Researcher: The target is a BRO-N domain-containing protein from Lactobacillaceae: MKNVQNNETEAKVEVWNGHSIQFVKLDDGWWAVGYDVANALGYTNARKALGDHVEARDKNTVTIRDGKRGNPKTTVISEFGIYDLVFSSKQPSAKQFKRWVYDVIKQLRQTSDLEIFDMFDKKNQKAAMSNLKLGLLKPTKLDYIKANTMVDKVVSNNFGFQKMVKKDEMTAEMLAMRARMLPQVVNFIVAYRQLGITTGIAQALYLALDQSAKKVA

The starting minibinder is: LKPFEELNRKEQFETIEERVPLATIAQRLLISFMKEKGTRDPEVLAKLAIENVEEFYKDATTPQDLEDKRLLTFYIEQAAAAIKKQQQ

Predicted structure:
Amino acid sequence: MKNVQNNETEAKVEVWNGHSIQFVKLDDGWWAVGYDVANALGYTNARKALGDHVEARDKNTVTIRDGKRGNPKTTVISEFGIYDLVFSSKQPSAKQFKRWVYDVIKQLRQTSDLEIFDMFDKKNQKAAMSNLKLGLLKPTKLDYIKANTMVDKVVSNNFGFQKMVKKDEMTAEMLAMRARMLPQVVNFIVAYRQLGITTGIAQALYLALDQSAKKVA
Amino acid sequence: LKPFEELNRKEQFETIEERVPLATIAQRLLISFMKEKGTRDPEVLAKLAIENVEEFYKDATTPQDLEDKRLLTFYIEQAAAAIKKQQQ
């Protein structure tokens, strides 16, 4: 037996230069089978590569459902677990692989049911706040408020507003951008906090996006 | 590659959407070396992360890869400066 792709967990197989890489959807986004990624990047010992380069929080274990017996546990890694492996790889094609992975995951996020945006947005918001909670370990109410304010500001600045537009006042176009940016803003915050940085994170984000003082006309 | 200011709104959004992951990758490179070397010295961490980026992109020829290299270097320096400021 059996291909886990035929079970309840949503899964997709993508091919990079003849290497099959299985992606599975978890609550917080699309994850890839770690052995597939390591093999595509030319690591001779995939288990060692995953242990050396991918943090525990960027790993999950999924059970491949094949009907019943012999349900092997499979390690899956997050998008940024993939990038950790990429930047440690010595393959000349690693930068093209990085680009390909970014495009694949972006496309997978965009294959949600088009007629149910409000349902997608609620799931997306819940997942992003859950990732913030897990990434910060002991978040306060202020941490959640700041994350939402940061994404609202990024969207508002991109649409040329001088005063920040809150989520409940956004147009459909603004809400679409907000939904796509929110998980990325959360990942940015979590990584900064892991470096021990607790102040100036919003300013760092706006500077990284060329949205600093230029928008405060 | 067009300057950011000459891009239309959709193109600017796509640029911004791609930049946040690159900045996060830069931060994660610093985290990785922090753990590997057992140091929080921002100058040492930035040097190691930039050397990794230089090696990763050593054969890059496309405008997009060269821009990604430039941005990653900038984001590494930005995060390292933030570490230094936090330690004051």
């Amino acid at each position: 037996m059996k291909n886990v792709q035929n079970n309840e967990t949503e899964a997709k197989v993508e091919v990079w230069n003849g290497h099959s890489i299985q992606f599975v959807k978890l609550d917080d986004g699309w994850w890839a089978v770690g052995y597939d990624v390591a093999n595509a990047l030319g690591y001779t010992n995939a288990r060692k590569a995953l242990g050396d380069h991918v943090e525990a929080r960027d790993k999950n274990t999924v059970t491949i459902r094949d009907g019943k017996r012999g349900n092997p546990k499979t390690t899956v890694i997050s998008e940024f677990g993939i990038y950790d492996l990429v930047f440690s790889s010595k393959q000349p094609s690693a930068k093209q692989f990085k680009r390909w992975v970014y495009d694949v995951i972006k496309q997978l996020r965009q294959t949600s049911d088009l007629e149910i945006f409000d349902m997608f947005d609620k799931k997306n918001q819940k997942a992003a706040m859950s990732n913030l909670k897990l990434g910060l370990l002991k978040p306060t109410k202020l941490d959640y408020i700041k994350a939402n304010t940061m994404v609202d500001k990024v969207v508002s600045n991109n649409f040329g507003f001088q005063k920040m537009v809150k989520k409940d006042e956004m147009t459909a176009e603004m809400l679409a951008m907000r939904a796509r940016m929110l998980p990325q803003v959360v990942n940015f915050i979590v990584a900064y906090r892991q470096l021990g940085i607790t102040t100036g994170i919003a300013q760092a984000l706006y500077l990284a996006l060329d949205q600093s003082a230029k928008k405060v006309a | 590659l067009k300057p950011f200011e000459e891009l239309n709104r959709k193109e600017q959004f796509e640029t911004i959407e791609e930049r946040v992951p690159l900045a996060t990758i830069a931060q994660r490179l610093l985290i990785s070396f922090m753990k590997e070397k057992g140091t929080r010295d921002p100058e040492v961490l930035a040097k190691l992360a930039i050397e990794n980026v230089e090696e990763f992109y050593k054969d890059a020829t496309t405008p997009q890869d060269l821009e990604d290299k430039r941005l990653l270097t900038f984001y590494i320096e930005q995060a390292a400066a933030a570490i230094k400021k936090q330690q004051q």

What is the site like?

Modeller: The binder's first helix crosses a hydrophobic target surface including Phe80, Phe87, Met181, Phe188 and Leu195, bordered by charged residues. Its second helix meets target Lys95, and its third reaches the loop around target Ile197. All structures and binding effects here are computed from models, not measured.

Researcher: The first round substitutes Lys10Gln and Ser32Arg, where neither binder residue steadily touches the target. What happens?

Modeller: Computed binding goes up, making this the incumbent. Arg32 hydrogen-bonds to target Ser88 while Gln10 stays uninvolved, so arginine's reach is the likelier cause, though it is not isolated.

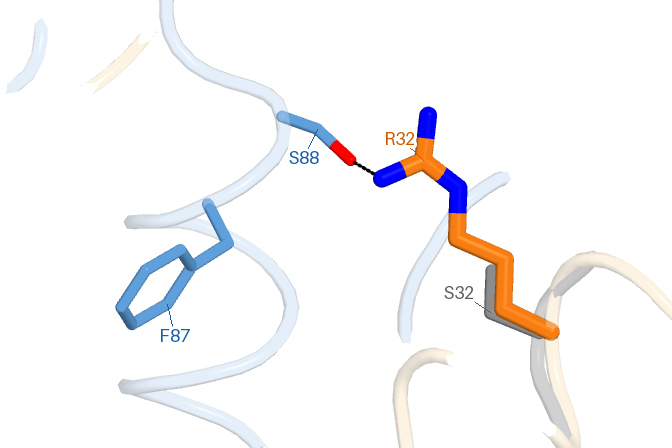
Ser32Arg beside target Phe87 and Ser88, with the old side chain gray, the new orange and target residues blue. Each close-up shows one of several predicted models, with close polar atoms joined by dashes; the text follows the consensus of the predictions, so the two can differ.

Researcher: What about Leu1Met, Gln10Lys and Asp68Glu? Only Asp68 makes contact, forming salt bridges with target Lys98 and Arg99.

Modeller: The modelled interface deteriorates sharply. Glu68 keeps both bridges and the others remain uninvolved. Binder Arg9 loses hydrogen bonds to target Asn158, but the contacts offer no clear explanation.

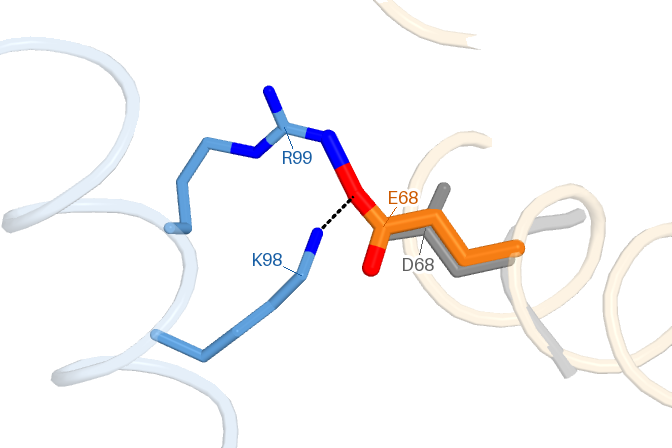
Asp68Glu with target Lys98 and Arg99.

Researcher: And Ile16Leu with Leu29Ile? Ile16 rests against target Met181 and Leu209, Leu29 against target Phe87.

Modeller: This is a poorer predicted binder. Leu16 trades Met181 for target Asn158, while Ile29 keeps Phe87. Both remain hydrophobic, so branching may matter.

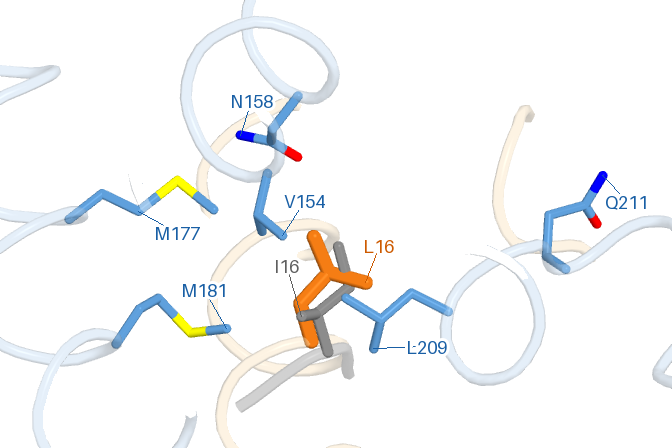
Ile16Leu among target Asn158, Met181 and Leu209.

Researcher: Suppose Ile16Leu comes with Glu6Asp and Ala82Gln? Glu6 has no steady partner; Ala82 touches target Tyr192 and Ile197.

Modeller: Computed binding goes far down. Leu16 shifts as before, and Gln82 adds a hydrogen bond to target Gly200's backbone. Leucine is again suspect, but the larger drop is unexplained.

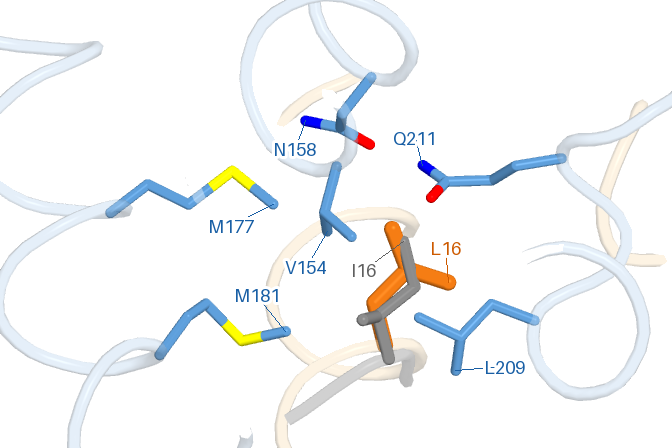
Ile16Leu near target Val154, Asn158 and Met181.

Researcher: How about Ala23Gly and Leu29Lys, which touch target Phe188 and Phe87 respectively?

Modeller: The calculation strongly disfavors them. Gly23 only grazes Phe188, and Lys29 still meets Phe87. Glycine may loosen the helix, while lysine brings charge to a hydrophobic patch.

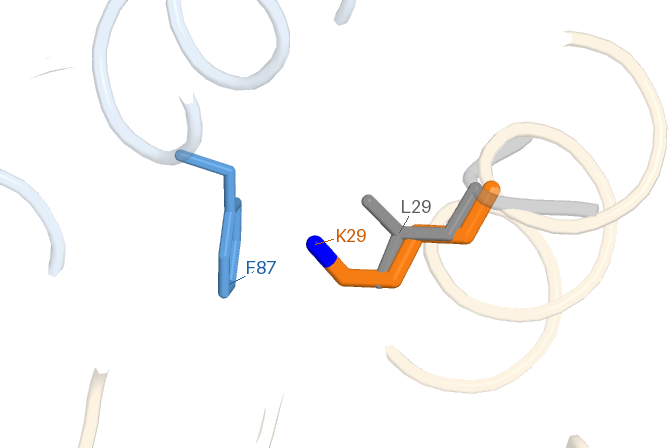
Leu29Lys beside target Phe87.

Researcher: Gln12Arg, Thr24Ile and Leu30Ile? On the target, Gln12 brushes Asn158, Thr24 meets Phe80 and Asn187, and Leu30 meets Leu195.

Modeller: They are expected to hurt considerably. Arg12 bonds to Asn158's backbone, Ile24 adds target Phe188, and Ile30 keeps Leu195. These contacts do not explain the decline.

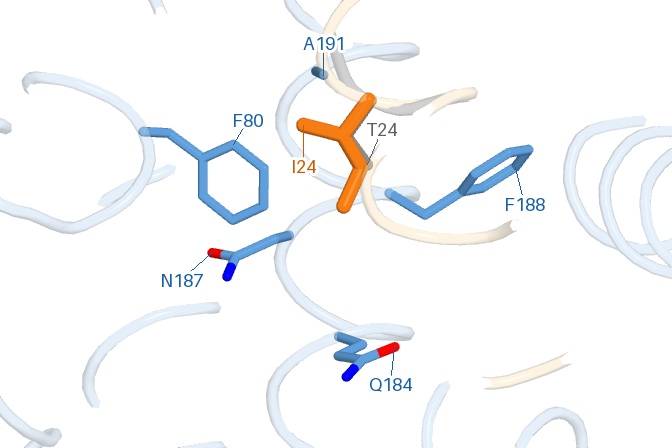
Thr24Ile among target Phe80, Asn187 and Phe188.

Researcher: What of Glu18Arg and Arg40Met? Glu18 pairs with target Arg99 and contacts Tyr102; Arg40 bonds to target Leu195's backbone.

Modeller: Computed binding is about level, so the incumbent stays. Arg18 keeps Tyr102 without the salt bridge, and Met40 only skims Leu195. The lost polar links seem dispensable, or are offset.

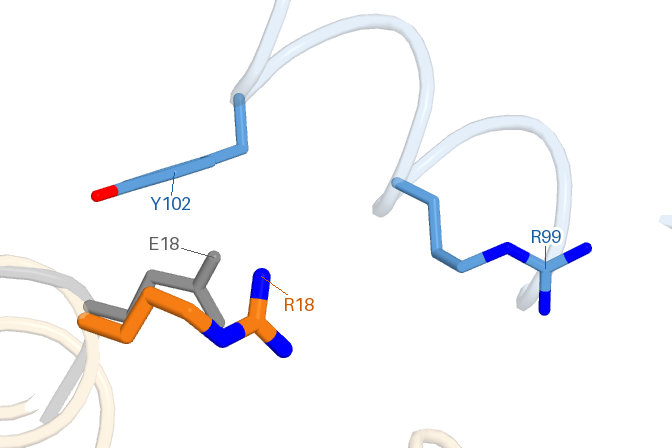
Glu18Arg with target Arg99 and Tyr102.

Researcher: In the third helix, Tyr75 lies against target Ala208 and bonds to its backbone, while Gln86 engages target Ile197 and Thr198. What do Tyr75Gly and Gln86Asn do?

Modeller: They give a much poorer predicted binder. Gly75 loses contact, and Asn86 bonds to target Gly196's backbone instead. Replacing an aromatic anchor with flexible glycine plausibly contributes.

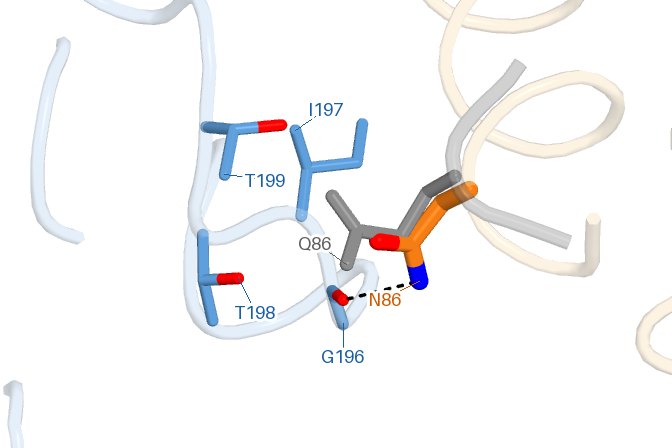
Gln86Asn beside target Gly196 through Thr199.

Researcher: And Phe4Lys with Gln27Val? Phe4 touches target Asp210. Gln27 contacts target Phe188, Ala191, Tyr192 and Leu195, bonding to Tyr192's backbone.

Modeller: The prediction hardly moves, and neither is kept. Lys4 has no steady partner; Val27 loses Phe188 and the bond but retains the rest. That bond appears nonessential.

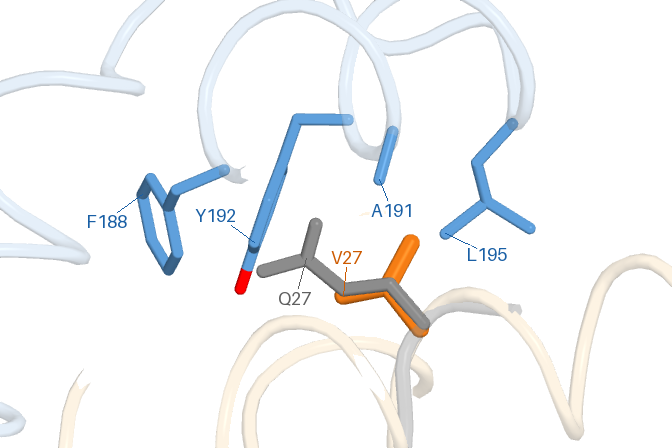
Gln27Val among target Phe188, Ala191, Tyr192 and Leu195.

Researcher: Leu22Ser, Arg32Tyr and Tyr57Gln? On the target, Leu22 grazes Lys98, Arg32 bonds to Ser88, and Tyr57 leans on Lys95.

Modeller: The modelled interface deteriorates. Ser22 and Gln57 lose contact, and Tyr32 merely brushes Ser88. Any of these losses could be responsible.

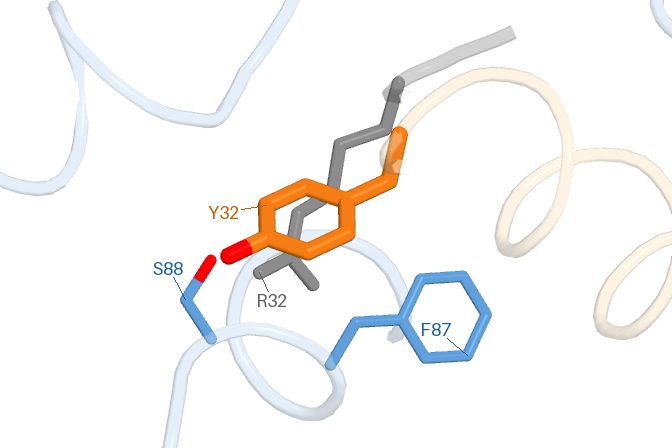
Arg32Tyr beside target Phe87 and Ser88.

Researcher: What about Arg9Ala, Asp68Tyr and Gln78Ala? Arg9 engages target Asn158, Phe159 and Glu173, Asp68 has its salt bridges, and Gln78 bonds to target Ala204's backbone.

Modeller: Computed binding falls steeply. Ala9 scarcely reaches Asn158, Ala78 loses contact, and Tyr68 touches and hydrogen-bonds to target Arg99. Losing charge pairing at both 9 and 68 probably contributes.

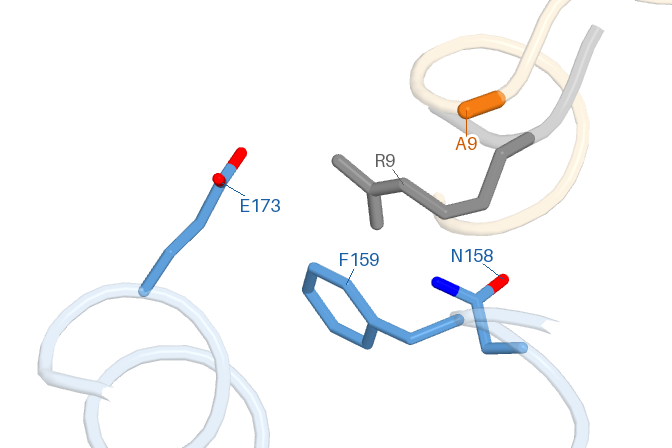
Arg9Ala with target Asn158, Phe159 and Glu173.

Researcher: Suppose Gln27Val returns with Arg28Gly? Arg28 lies on target Phe80 and bridges to target Asp58 and Asp84.

Modeller: The pair is disfavored by the calculation. Val27 sits as before, while Gly28 loses every partner. Since valine is tolerated alongside Phe4Lys, removing arginine from this acidic patch is the likelier cost.

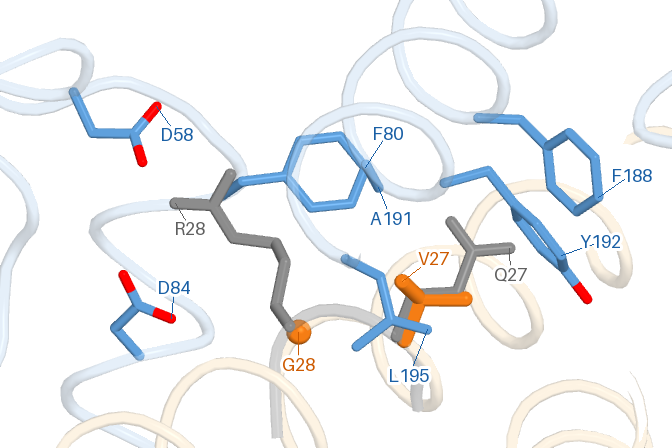
Gln27Val and Arg28Gly with target Asp58, Phe80, Asp84 and Tyr192.

Researcher: Ile31Leu and Gln78Val? Ile31 touches target Ala191, Gln194 and Leu195; Gln78 bonds to target Ala204.

Modeller: Predicted binding is essentially unchanged, and the incumbent remains. Leu31 gives up Ala191, and Val78 moves to target Leu207, perhaps replacing the hydrogen bond with hydrophobic contact.

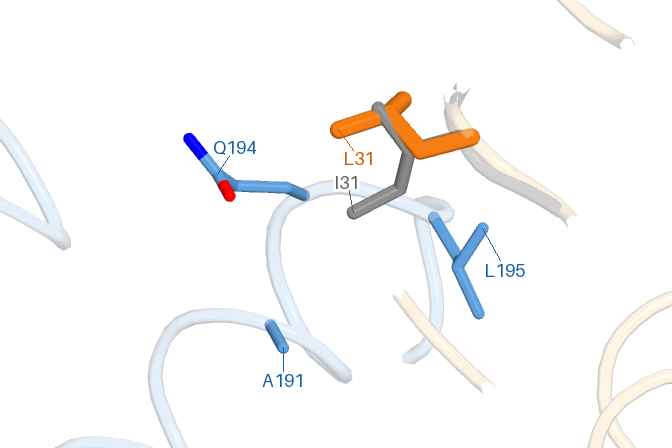
Ile31Leu among target Ala191, Gln194 and Leu195.

Researcher: How do Glu14Gln and Ala79Asp fare? Glu14 skims target Tyr102 and Lys106, while Ala79 sits against target Tyr192.

Modeller: They are expected to hurt. Gln14 stays peripheral, and Asp79 meets target Leu195 instead. A carboxylate probably pays to shed water beside that hydrophobic surface.

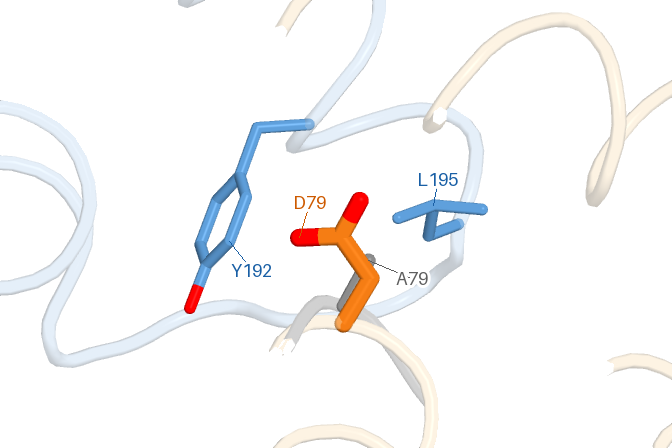
Ala79Asp with target Tyr192 and Leu195.

Researcher: And Gln12Asn, Tyr57Phe and Gln78Glu, whose present target partners are Asn158, Lys95 and Ala204 respectively?

Modeller: The modelled interface deteriorates greatly. Asn12 loses contact, Phe57 only brushes Lys95 and its neighbors, and Glu78 loses the backbone bond, grazing target Leu207. Several weakened contacts may add up.

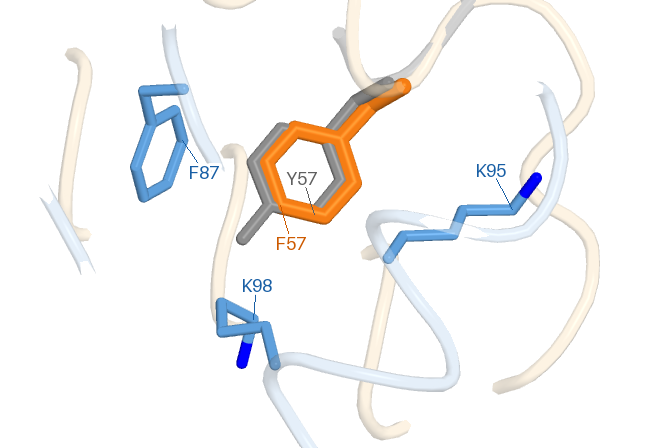
Tyr57Phe near target Phe87, Lys95 and Lys98.

Researcher: What about Pro21Thr, Gln27Ala and Gln86Asn? Pro21 touches target Phe80 and Gln184; the glutamines bond to target Tyr192 and Thr198 respectively.

Modeller: This is a better predicted binder and becomes the incumbent. Thr21 nestles against target Phe80, Tyr83 and Tyr102. Ala27 retains target Ala191 and Tyr192, and Asn86 bonds to target Thr198 and Thr199. Removing proline may relax the helix, but no substitution is isolated. Asn86 bonds differently alongside Tyr75Gly, so context seems to matter. Binder Arg9 loses its Asn158 bonds here too, so that loss alone is unlikely to explain earlier declines.

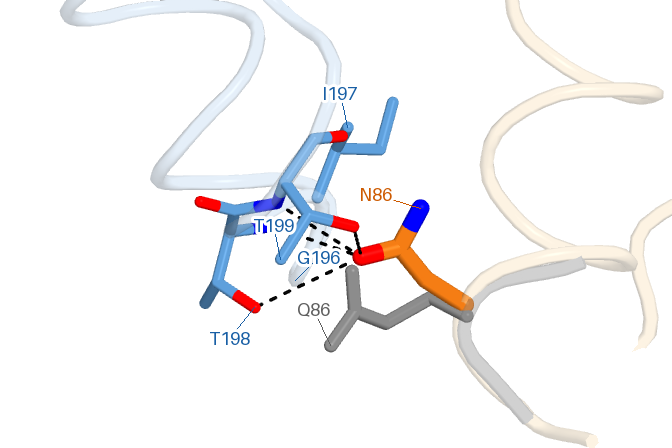
Gln86Asn with target Ile197, Thr198 and Thr199.

Researcher: Then Ala23Tyr, Ile25Phe and Phe56Val? On the target, Ala23 meets Phe188; Ile25 meets Phe80, Tyr83 and Phe87; Phe56 meets Val86, Phe87, Ala94 and Lys95.

Modeller: Computed binding goes down. Tyr23 adds target Tyr192, Leu205 and Ala208, Phe25 keeps its partners, and Val56 loses Val86 and Ala94. Crowding along the first helix or lost packing at 56 could outweigh the gains.

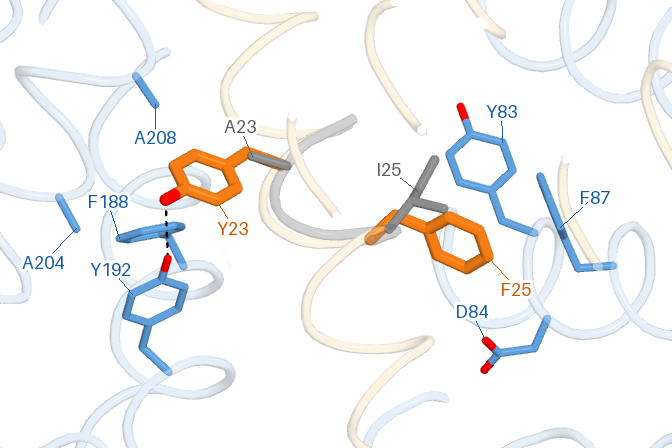
Ile25Phe and Ala23Tyr with target Tyr83, Phe87, Phe188 and Tyr192.

Researcher: Which design is best overall?

Modeller: The incumbent carrying Lys10Gln, Pro21Thr, Gln27Ala, Ser32Arg and Gln86Asn, a far better predicted binder than the start: LKPFEELNRQEQFETIEERVTLATIAARLLIRFMKEKGTRDPEVLAKLAIENVEEFYKDATTPQDLEDKRLLTFYIEQAAAAIKKNQQ

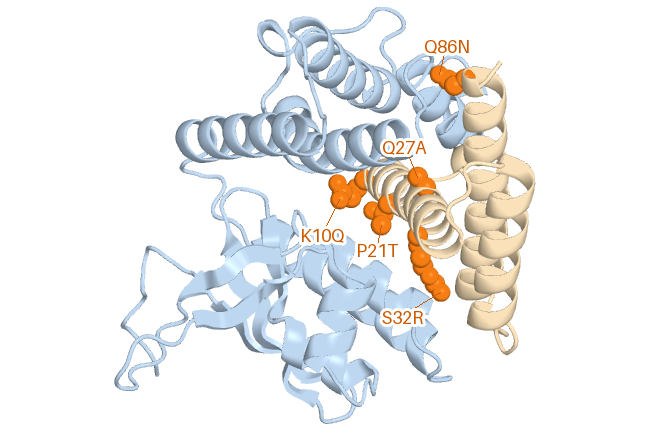
The final complex, with the target pale blue, the binder pale orange and side chains that differ from the start as orange spheres.

Researcher: What does this target want from a binder?

Modeller: The predictions favor a well-fitted hydrophobic face: binder Ile16, Ile25, Leu29, Phe56 and Tyr75, with small alanines at 23, 27 and 79 and threonine at 21 among the target's aromatic rings. Around it they favor complementary charges, with Arg9 and Arg28 facing target acids and Asp68 facing target Lys98 and Arg99, plus hydrogen bonding from binder Arg32 and Asn86.

They disfavor designs that put glycine at helical contacts, bring charge to hydrophobic positions 29 and 79, or trim aromatic anchors, and extra contacts alone do not ensure improvement. Because the substitutions come in groups, each positional preference remains an inference.